A phenylalanine on an exposed strand marks this site on a bacterial non-canonical purine NTP pyrophosphatase, with glutamates on either side and lysines on nearby helices. The binder is a nanobody, numbered sequentially rather than by an antibody scheme. Every verdict on binding comes from a calculation on a modelled interface, so neither structures nor outcomes are measured.

Target sequence: MKSTISYVTGNPGKVWEVSRYIEAQVPDIHIEQANIDLVEPQDLDLKKIALAKATQAWEQIKKPLIVDDAGFFVEKYPNFPGFMSKFISLTIGMEGVMKLVQPGDRAFFRLFMVYMENPETYEFFEGRCDGSIATPTHEAHEGLPYDAIFSPDGSDKTYAEIKQIPGEDAKFAYRLKALQKFINSYKNKKEA

Starting nanobody: EVQLVESGGGLVQPGGSLRLSCTTSTSLVPLFSGGWYRQAPGKQRELVASIINPRRIKYADSMKGRFTISRDNARNTVFLEMNNLTTEDTAVYYCNALLEIRDGVWTLYWGQGTQVTVSS

Here is the predicted structure of the unmutated complex.
């Protein structure tokens, strides 16, 4: 018997990636897109933002759902740019960010994924990719400007370069790391 | 296994006060957030108050001014101070909290509840 889970995002590419990853490992789950406008609070803690988004979405669709929230972080600046990652990219850009950092500075992407069955039953799953600031060597994909200045541990290339190589990005995909934790949690509950 | 433990319930006269406590069964698992809910006989469970940090507190409208939620991070404890109790406050009170059960996984836990009875 299949269980339907709504993935709350306006990005169909995310839906495709998430549905393929989950459904291959748990054929009992079907992922559908829920394109809902959400108000994102300002908060230093991405879990609080993700929870607020999940709660708003649940009030509208009243079905099991997944929502995520992500940010880019430079270790020497606590929580920065963090929840302001998009704001910083749209204001000072990567040129501005590079005035605050230097190649080799530690950085990471962090994502929290919420699975909410209902407002009284939910879990968070963290996805993280650690690495360092890099000299920009390739133009990032539209909407992903930090990819041009970030090199994940285990590679000598930026995220922007890695994403141009078919099949290479999965090794460093922080969203897939969160999804795997969700899959593991889902399977454990089903076996209990 | 980590559990949430409520305490401080009991019988109290109208106009009285109680302090409820909610803590983890071990001090090693930090609370990210906490909340108090109640369920009267024949009614649905309703929010009383929730707290993420001292600047992010939410109260149900009917509880404002009488009930105060707080937390003690050092003791992994969430408190509910209840004042000016009436018979309509009689219910089972439940706490919940978001607990990190393994690296990178947080799950919402519920306690078993504590009875509060307001009666002459």
């Amino acid at each position: 018997m299949k269980s339907t889970i709504s993935y709350v995002t306006g990005n169909p590419g995310k839906v495709w990636e998430v549905s393929r990853y989950i459904e291959a490992q748990v054929p009992d789950i079907h992922i559908e897109q829920a394109n809902i406008d959400l108000v994102e609070p300002q908060d230093l803690d991405l879990k609080k933002i993700a929870l607020a988004k999940a709660t708003q979405a649940w009030e509208q669709i009243k079905k099991p759902l997944i929502v995520d929230d992500a940010g880019f972080f430079v270790e020497k600046y606590p929580n920065f740019p963090g929840f302001m990652s998009k704001f910083i990219s749209l204001t000072i850009g990567m040129e501005g960010v590079m005035k605050l950092v230097q190649p080799g500075d530690r950085a990471f992407f962090r994502l929290f994924m919420v699975y909410m069955e209902n407002p009284e039953t939910y879990e968070f799953f963290e996805g993280r990719c650690d690495g360092s600031i890099a000299t920009p060597t390739h133009e990032a994909h539209e909407g992903l400007p930090y990819d041009a200045i970030f090199s994940p541990d285990g590679s000598d290339k930026t995220y922007a370069e890695i994403k141009q190589i078919p099949g290479e990005d999965a090794k460093f995909a922080y969203r897939l790391k969160a999804l795997q934790k969700f899959i593991n949690s889902y399977k454990n509950k089903k076996e209990a | 296994e980590v559990q949430l433990v409520e305490s401080g319930g009991g019988l109290v006269q109208p106009g009285g006060s109680l302090r409820l406590s909610c803590t983890t069964s071990t001090s090693l698992v930090p609370l990210f957030s906490g909340g108090w809910y109640r369920q009267a006989p024949g009614k649905q469970r309703e929010l009383v108050a929730s707290i993420i940090n001292p600047r992010r507190i939410k109260y149900a409208d009917s509880m404002k001014g009488r009930f105060t939620i707080s937390r003690d991070n050092a003791r992994n404890t969430v408190f509910l101070e209840m004042n000016n109790l009436t018979t309509e406050d009689t219910a089972v009170y439940y706490c919940n909290a978001l607990l990190e059960i393994r690296d990178g996984v947080w799950t919402l836990y519920w306690g078993q509840g504590t009875q509060v009875t307001v009666s002459s």

Each variant is built on and compared with the template, meaning the best design so far.

## Leu98 to aspartate

Q: Leu98, in the binder's CDR3, rests against the target's Phe124. What does L98D do?

A: It is predicted to be strongly deleterious, and the template stays. The model finds no reliable placement for the nanobody, probably because a charge replaces a hydrophobic contact with the ring.

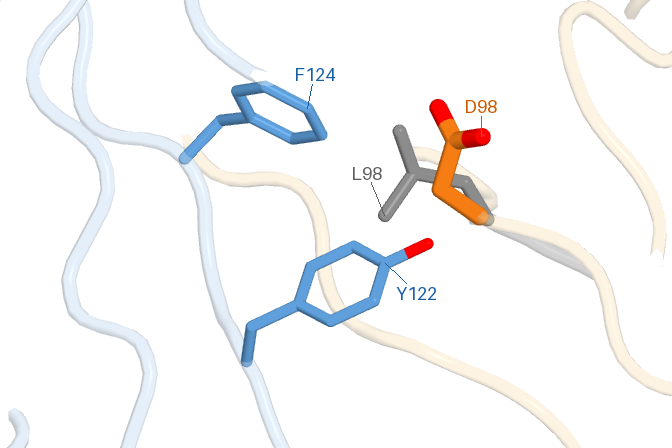
L98D beside target Tyr122 and Phe124, with the old side chain gray, the new one orange and target residues blue. The close-ups each come from a single predicted structure, whose polar contacts are dashed; some don't hold up in repeat predictions, and the text doesn't count them.

## Arg56 to lysine

Q: Arg56 in CDR2 forms a salt bridge with target Asp43. How does R56K compare?

A: The substitution is predicted to be neutral and is not kept. Lysine makes the same bridge, suggesting that the two positive side chains are interchangeable here.

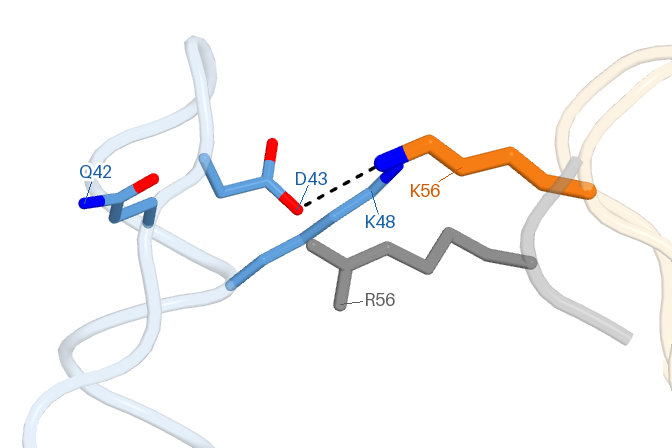
R56K with target Gln42, Asp43 and Lys48.

## Val105 to aspartate

Q: Val105 in CDR3 lies against target Phe125 and Lys181. What follows from V105D?

A: The variant is far less likely to bind, by the model, and is set aside. No dependable complex emerges. Although aspartate could in principle pair with the lysine, losing nonpolar contact with Phe125 probably costs more.

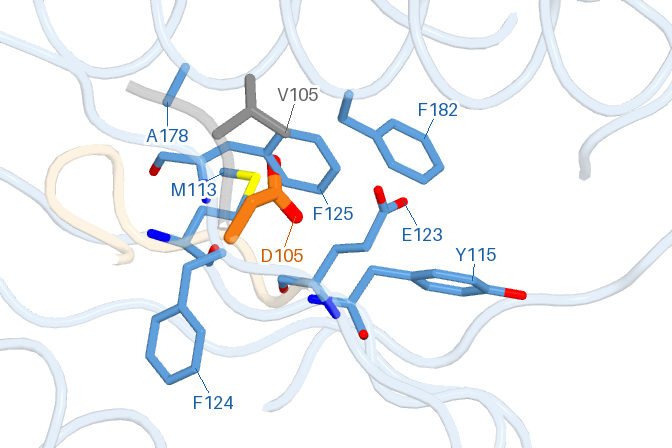
V105D laid onto the template's pose, near target Glu123, Phe125 and Phe182.

## Arg102 to serine

Q: Arg102 in CDR3 only grazes target Asn188. Does R102S matter?

A: The variant performs about the same in silico, so arginine stays. Serine has no lasting contact with the target, and the position appears to contribute little.

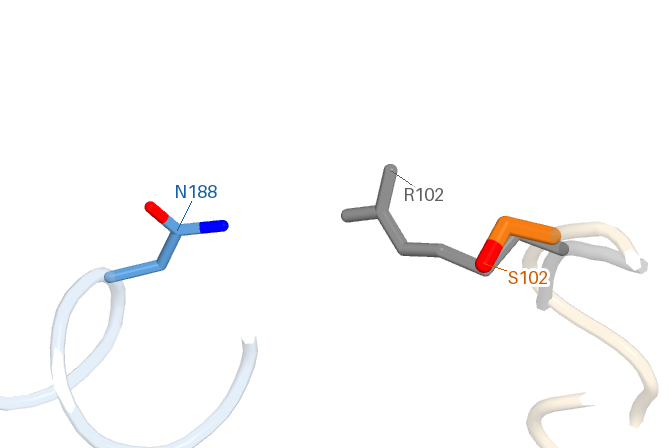
R102S near target Asn188.

## Asp103 to glutamate

Q: Asp103 in CDR3 makes marginal contact with target Lys181. What is the effect of D103E?

A: The prediction is neutral, leaving the template unchanged. Glutamate is longer but still only brushes Lys181, so its extra reach seems to add nothing.

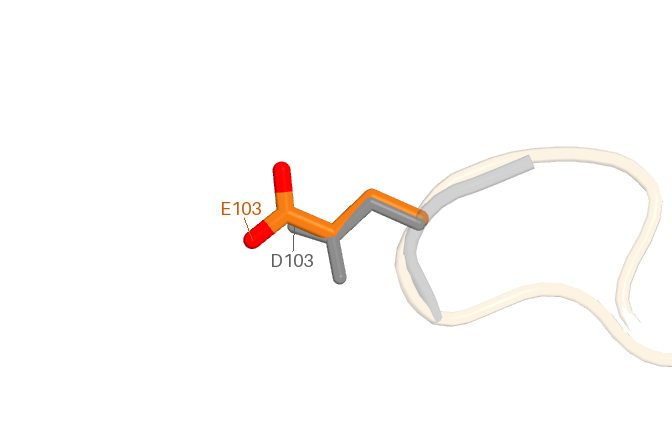
D103E, with no target residue close enough to be drawn.

## Phe32 to tyrosine

Q: Phe32 in CDR1 sits against target Asp45, Lys47 and Lys48. How does F32Y fare?

A: This variant is a better predicted binder and becomes the template. Tyr32 stays against Lys47 and forms a hydrogen bond with Asp45. The added hydroxyl likely gives the carboxylate a polar partner while the ring continues to pack.

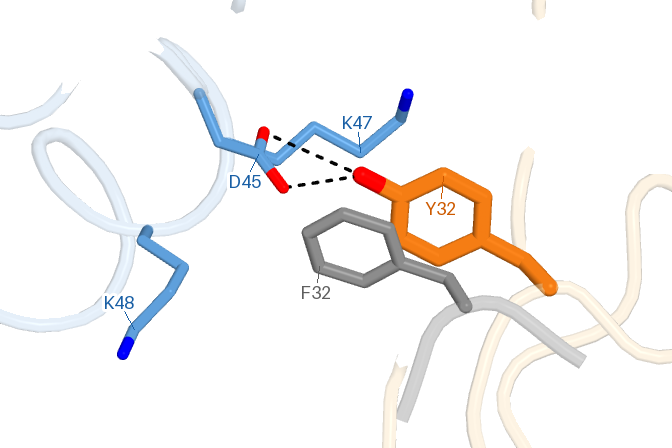
F32Y among target Asp45, Lys47 and Lys48.

## Leu108 to arginine

Q: Leu108 in CDR3 contacts target Glu120 and Tyr122, and its backbone hydrogen-bonds to that of Tyr122. What happens with L108R?

A: It underperforms by a wide margin in silico and is dropped. Arginine keeps the backbone bond and contact with Tyr122 and adds a hydrogen bond to the backbone of target Pro119, but no longer lies against Glu120. These contacts do not readily explain so large a loss; partly burying a charge may contribute.

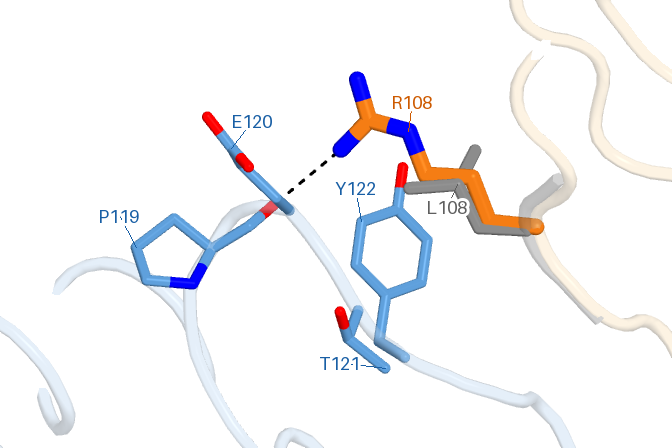
L108R alongside target Pro119, Glu120, Thr121 and Tyr122.

## Val105 to proline

Q: What does V105P do where the binder's valine meets target Phe125 and Lys181?

A: It gives a much poorer predicted binder, so valine remains. The model cannot place this variant with confidence. The binder residues on both sides form backbone bonds with the target strand, and proline plausibly distorts the extended shape they need.

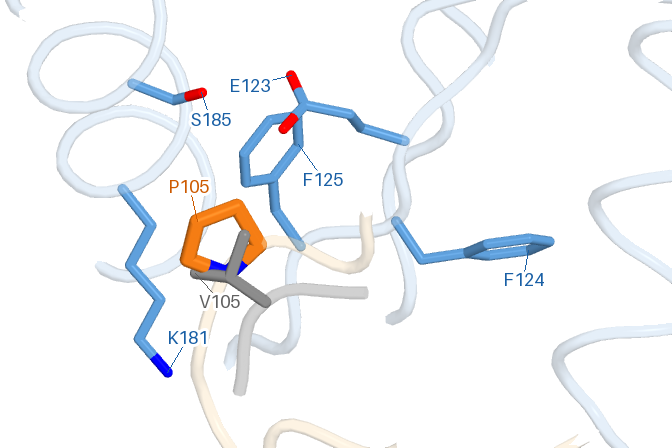
V105P laid onto the template's pose, near target Phe125, Lys181 and Ser185.

## Leu98 to tyrosine

Q: The binder's Leu98 touches target Phe124. How does an aromatic replacement, L98Y, compare?

A: By the model, binding becomes far less likely, and the substitution is rejected. No convincing bound arrangement appears. Together with the aspartate result, this suggests a space suited to a nonpolar side chain of moderate size.

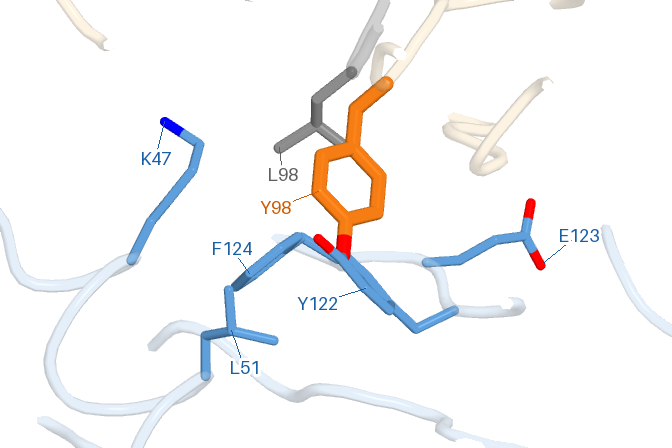
L98Y laid onto the template's pose, near target Lys47, Leu51, Tyr122 and Phe124.

## Trp106 to glutamate

Q: Trp106 in CDR3 nestles among target Lys47, Phe112, Phe124 and Glu126, bonding backbone to backbone with Phe124. What comes of W106E?

A: The substitution is predicted to be severely deleterious and is discarded. The nanobody's position becomes uncertain. Glutamate presumably cannot replace the broad indole surface, and it may also repel Glu126.

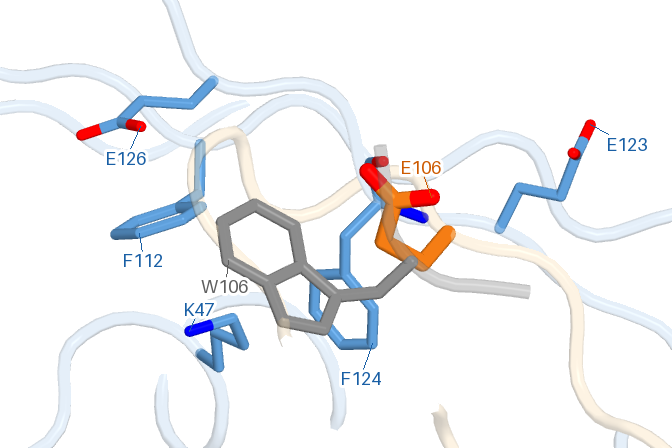
W106E laid onto the template's pose, among target Lys47, Phe112, Phe124 and Glu126.

## Thr107 to aspartate

Q: Thr107 in CDR3 leans on target Glu123 and hydrogen-bonds to it. What does T107D change?

A: The variant greatly underperforms in silico, and threonine is retained. No trustworthy pose results. A likely cause is that a hydroxyl able to donate a hydrogen bond gives way to one negative charge facing another.

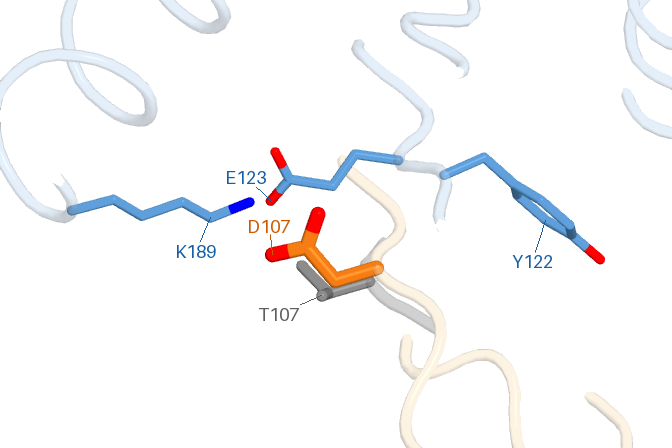
T107D laid onto the template's pose, near target Tyr122, Glu123 and Lys189.

## Tyr32 to alanine

Q: The binder's Tyr32 hydrogen-bonds to target Asp45 and rests on Lys47. How does Y32A turn out?

A: It is a poorer predicted binder, so tyrosine stays. The nanobody adopts a different pose, with Ala32 just skimming target Ala24. Both phenylalanine and tyrosine contact Lys47, so a ring here may help hold the original orientation.

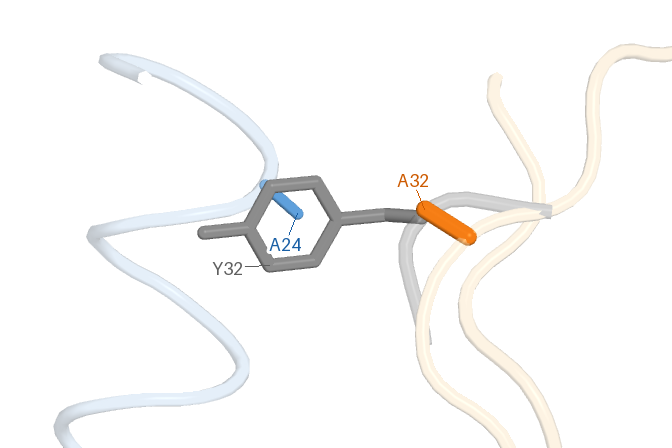
Y32A near target Ala24, with the old binder laid onto the new pose.

## Trp106 to leucine

Q: The binder's Trp106 spans target Lys47, Phe112, Phe124 and Glu126. What happens when W106L puts another hydrophobic residue there?

A: The model rates the variant much less likely to bind, and it is not carried forward. The pose changes, leaving Leu106 against target Ala24 and Gln25. Since leucine and glutamate both fare badly, tryptophan's size and flat shape probably matter beyond hydrophobicity alone.

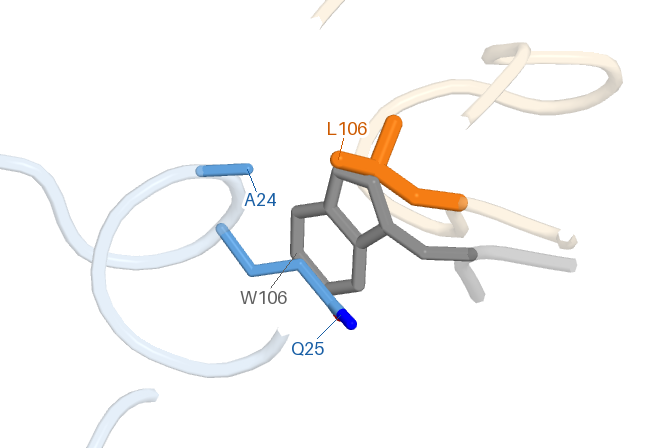
W106L near target Ala24 and Gln25, with the old binder laid onto the new pose.

## Arg56 to aspartate

Q: The binder's Arg56 pairs with target Asp43 and also lies close to target Lys48. What does reversing the charge with R56D do?

A: The variant outperforms the template in silico and takes its place. Asp56 forms a salt bridge with Lys48, and elsewhere binder Leu98 gains contact with target Tyr122. Aspartate likely helps by trading one bridge for another while removing a repulsion from Lys48 that either arginine or lysine would feel.

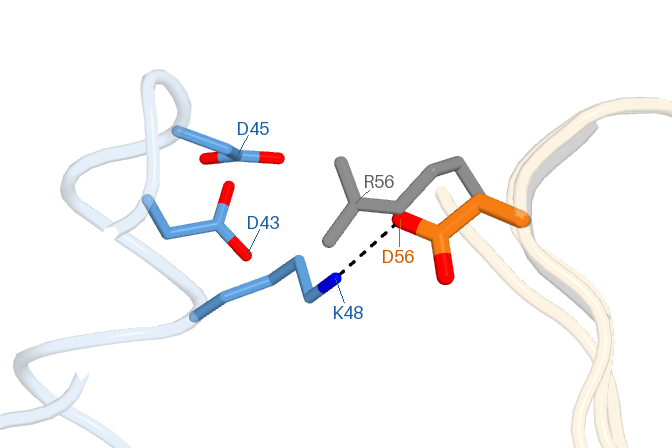
R56D with target Asp43, Asp45 and Lys48.

## Leu98 to tyrosine alongside Asp56

Q: In this template, binder Leu98 touches both Tyr122 and Phe124 of the target. How does L98Y fare in this setting?

A: It is again predicted to be strongly deleterious, and leucine is kept. The model settles on no reliable complex. Tyrosine seems too bulky or polar for this space, whichever charge position 56 carries.

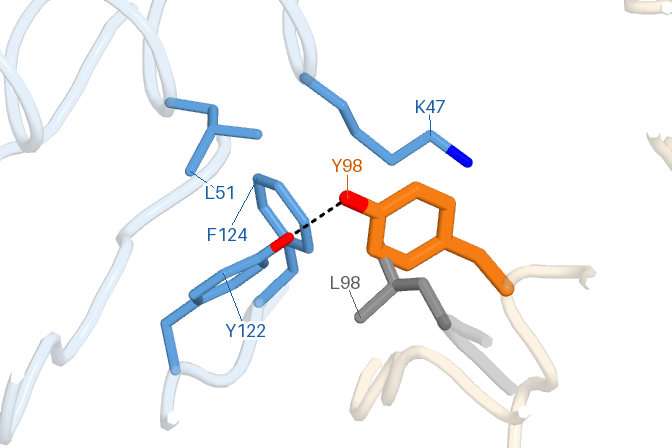
L98Y with target Lys47, Leu51, Tyr122 and Phe124.

## What the predictions favor

The best design carries F32Y and R56D and is a far better predicted binder than the starting nanobody, with a confidently modelled interface.

Its sequence: EVQLVESGGGLVQPGGSLRLSCTTSTSLVPLYSGGWYRQAPGKQRELVASIINPRDIKYADSMKGRFTISRDNARNTVFLEMNNLTTEDTAVYYCNALLEIRDGVWTLYWGQGTQVTVSS

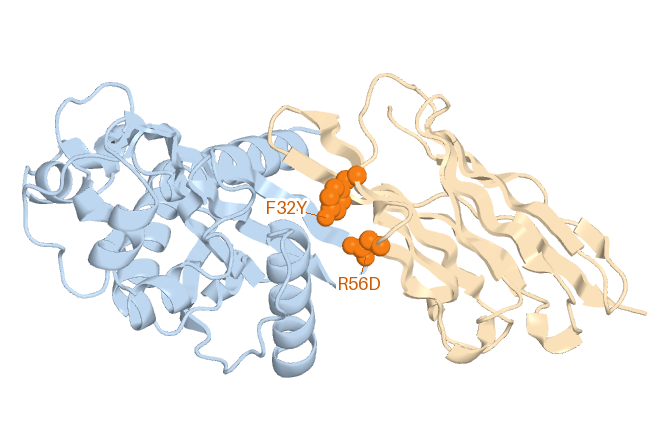
The whole complex, with the target pale blue, the binder pale orange and the substituted Tyr32 and Asp56 side chains as orange spheres.

The predictions favor a CDR3 that runs along the target's strand, with binder Gly104, Trp106 and Leu108 making backbone hydrogen bonds to target Glu126, Phe124 and Tyr122, respectively. Among the side chains tried, they prefer tryptophan at 106 against two target phenylalanines, leucines at 98 and 108, valine at 105, and threonine at 107 to bond with target Glu123.

Beside the strand, the model prefers tyrosine at binder position 32 for target Asp45 and Lys47, and aspartate at 56 for target Lys48. Binder Ile52 also touches Lys48, and framework residues Arg45 and Trp110 engage target Glu120, though no variant tests these three. Binder positions 102 and 103 appear peripheral.

The changes to avoid, by these predictions, are a charge at binder position 98 or anywhere from 105 to 108, proline at 105, a bulky tyrosine at 98, and loss of the aromatic ring at 32 or 106.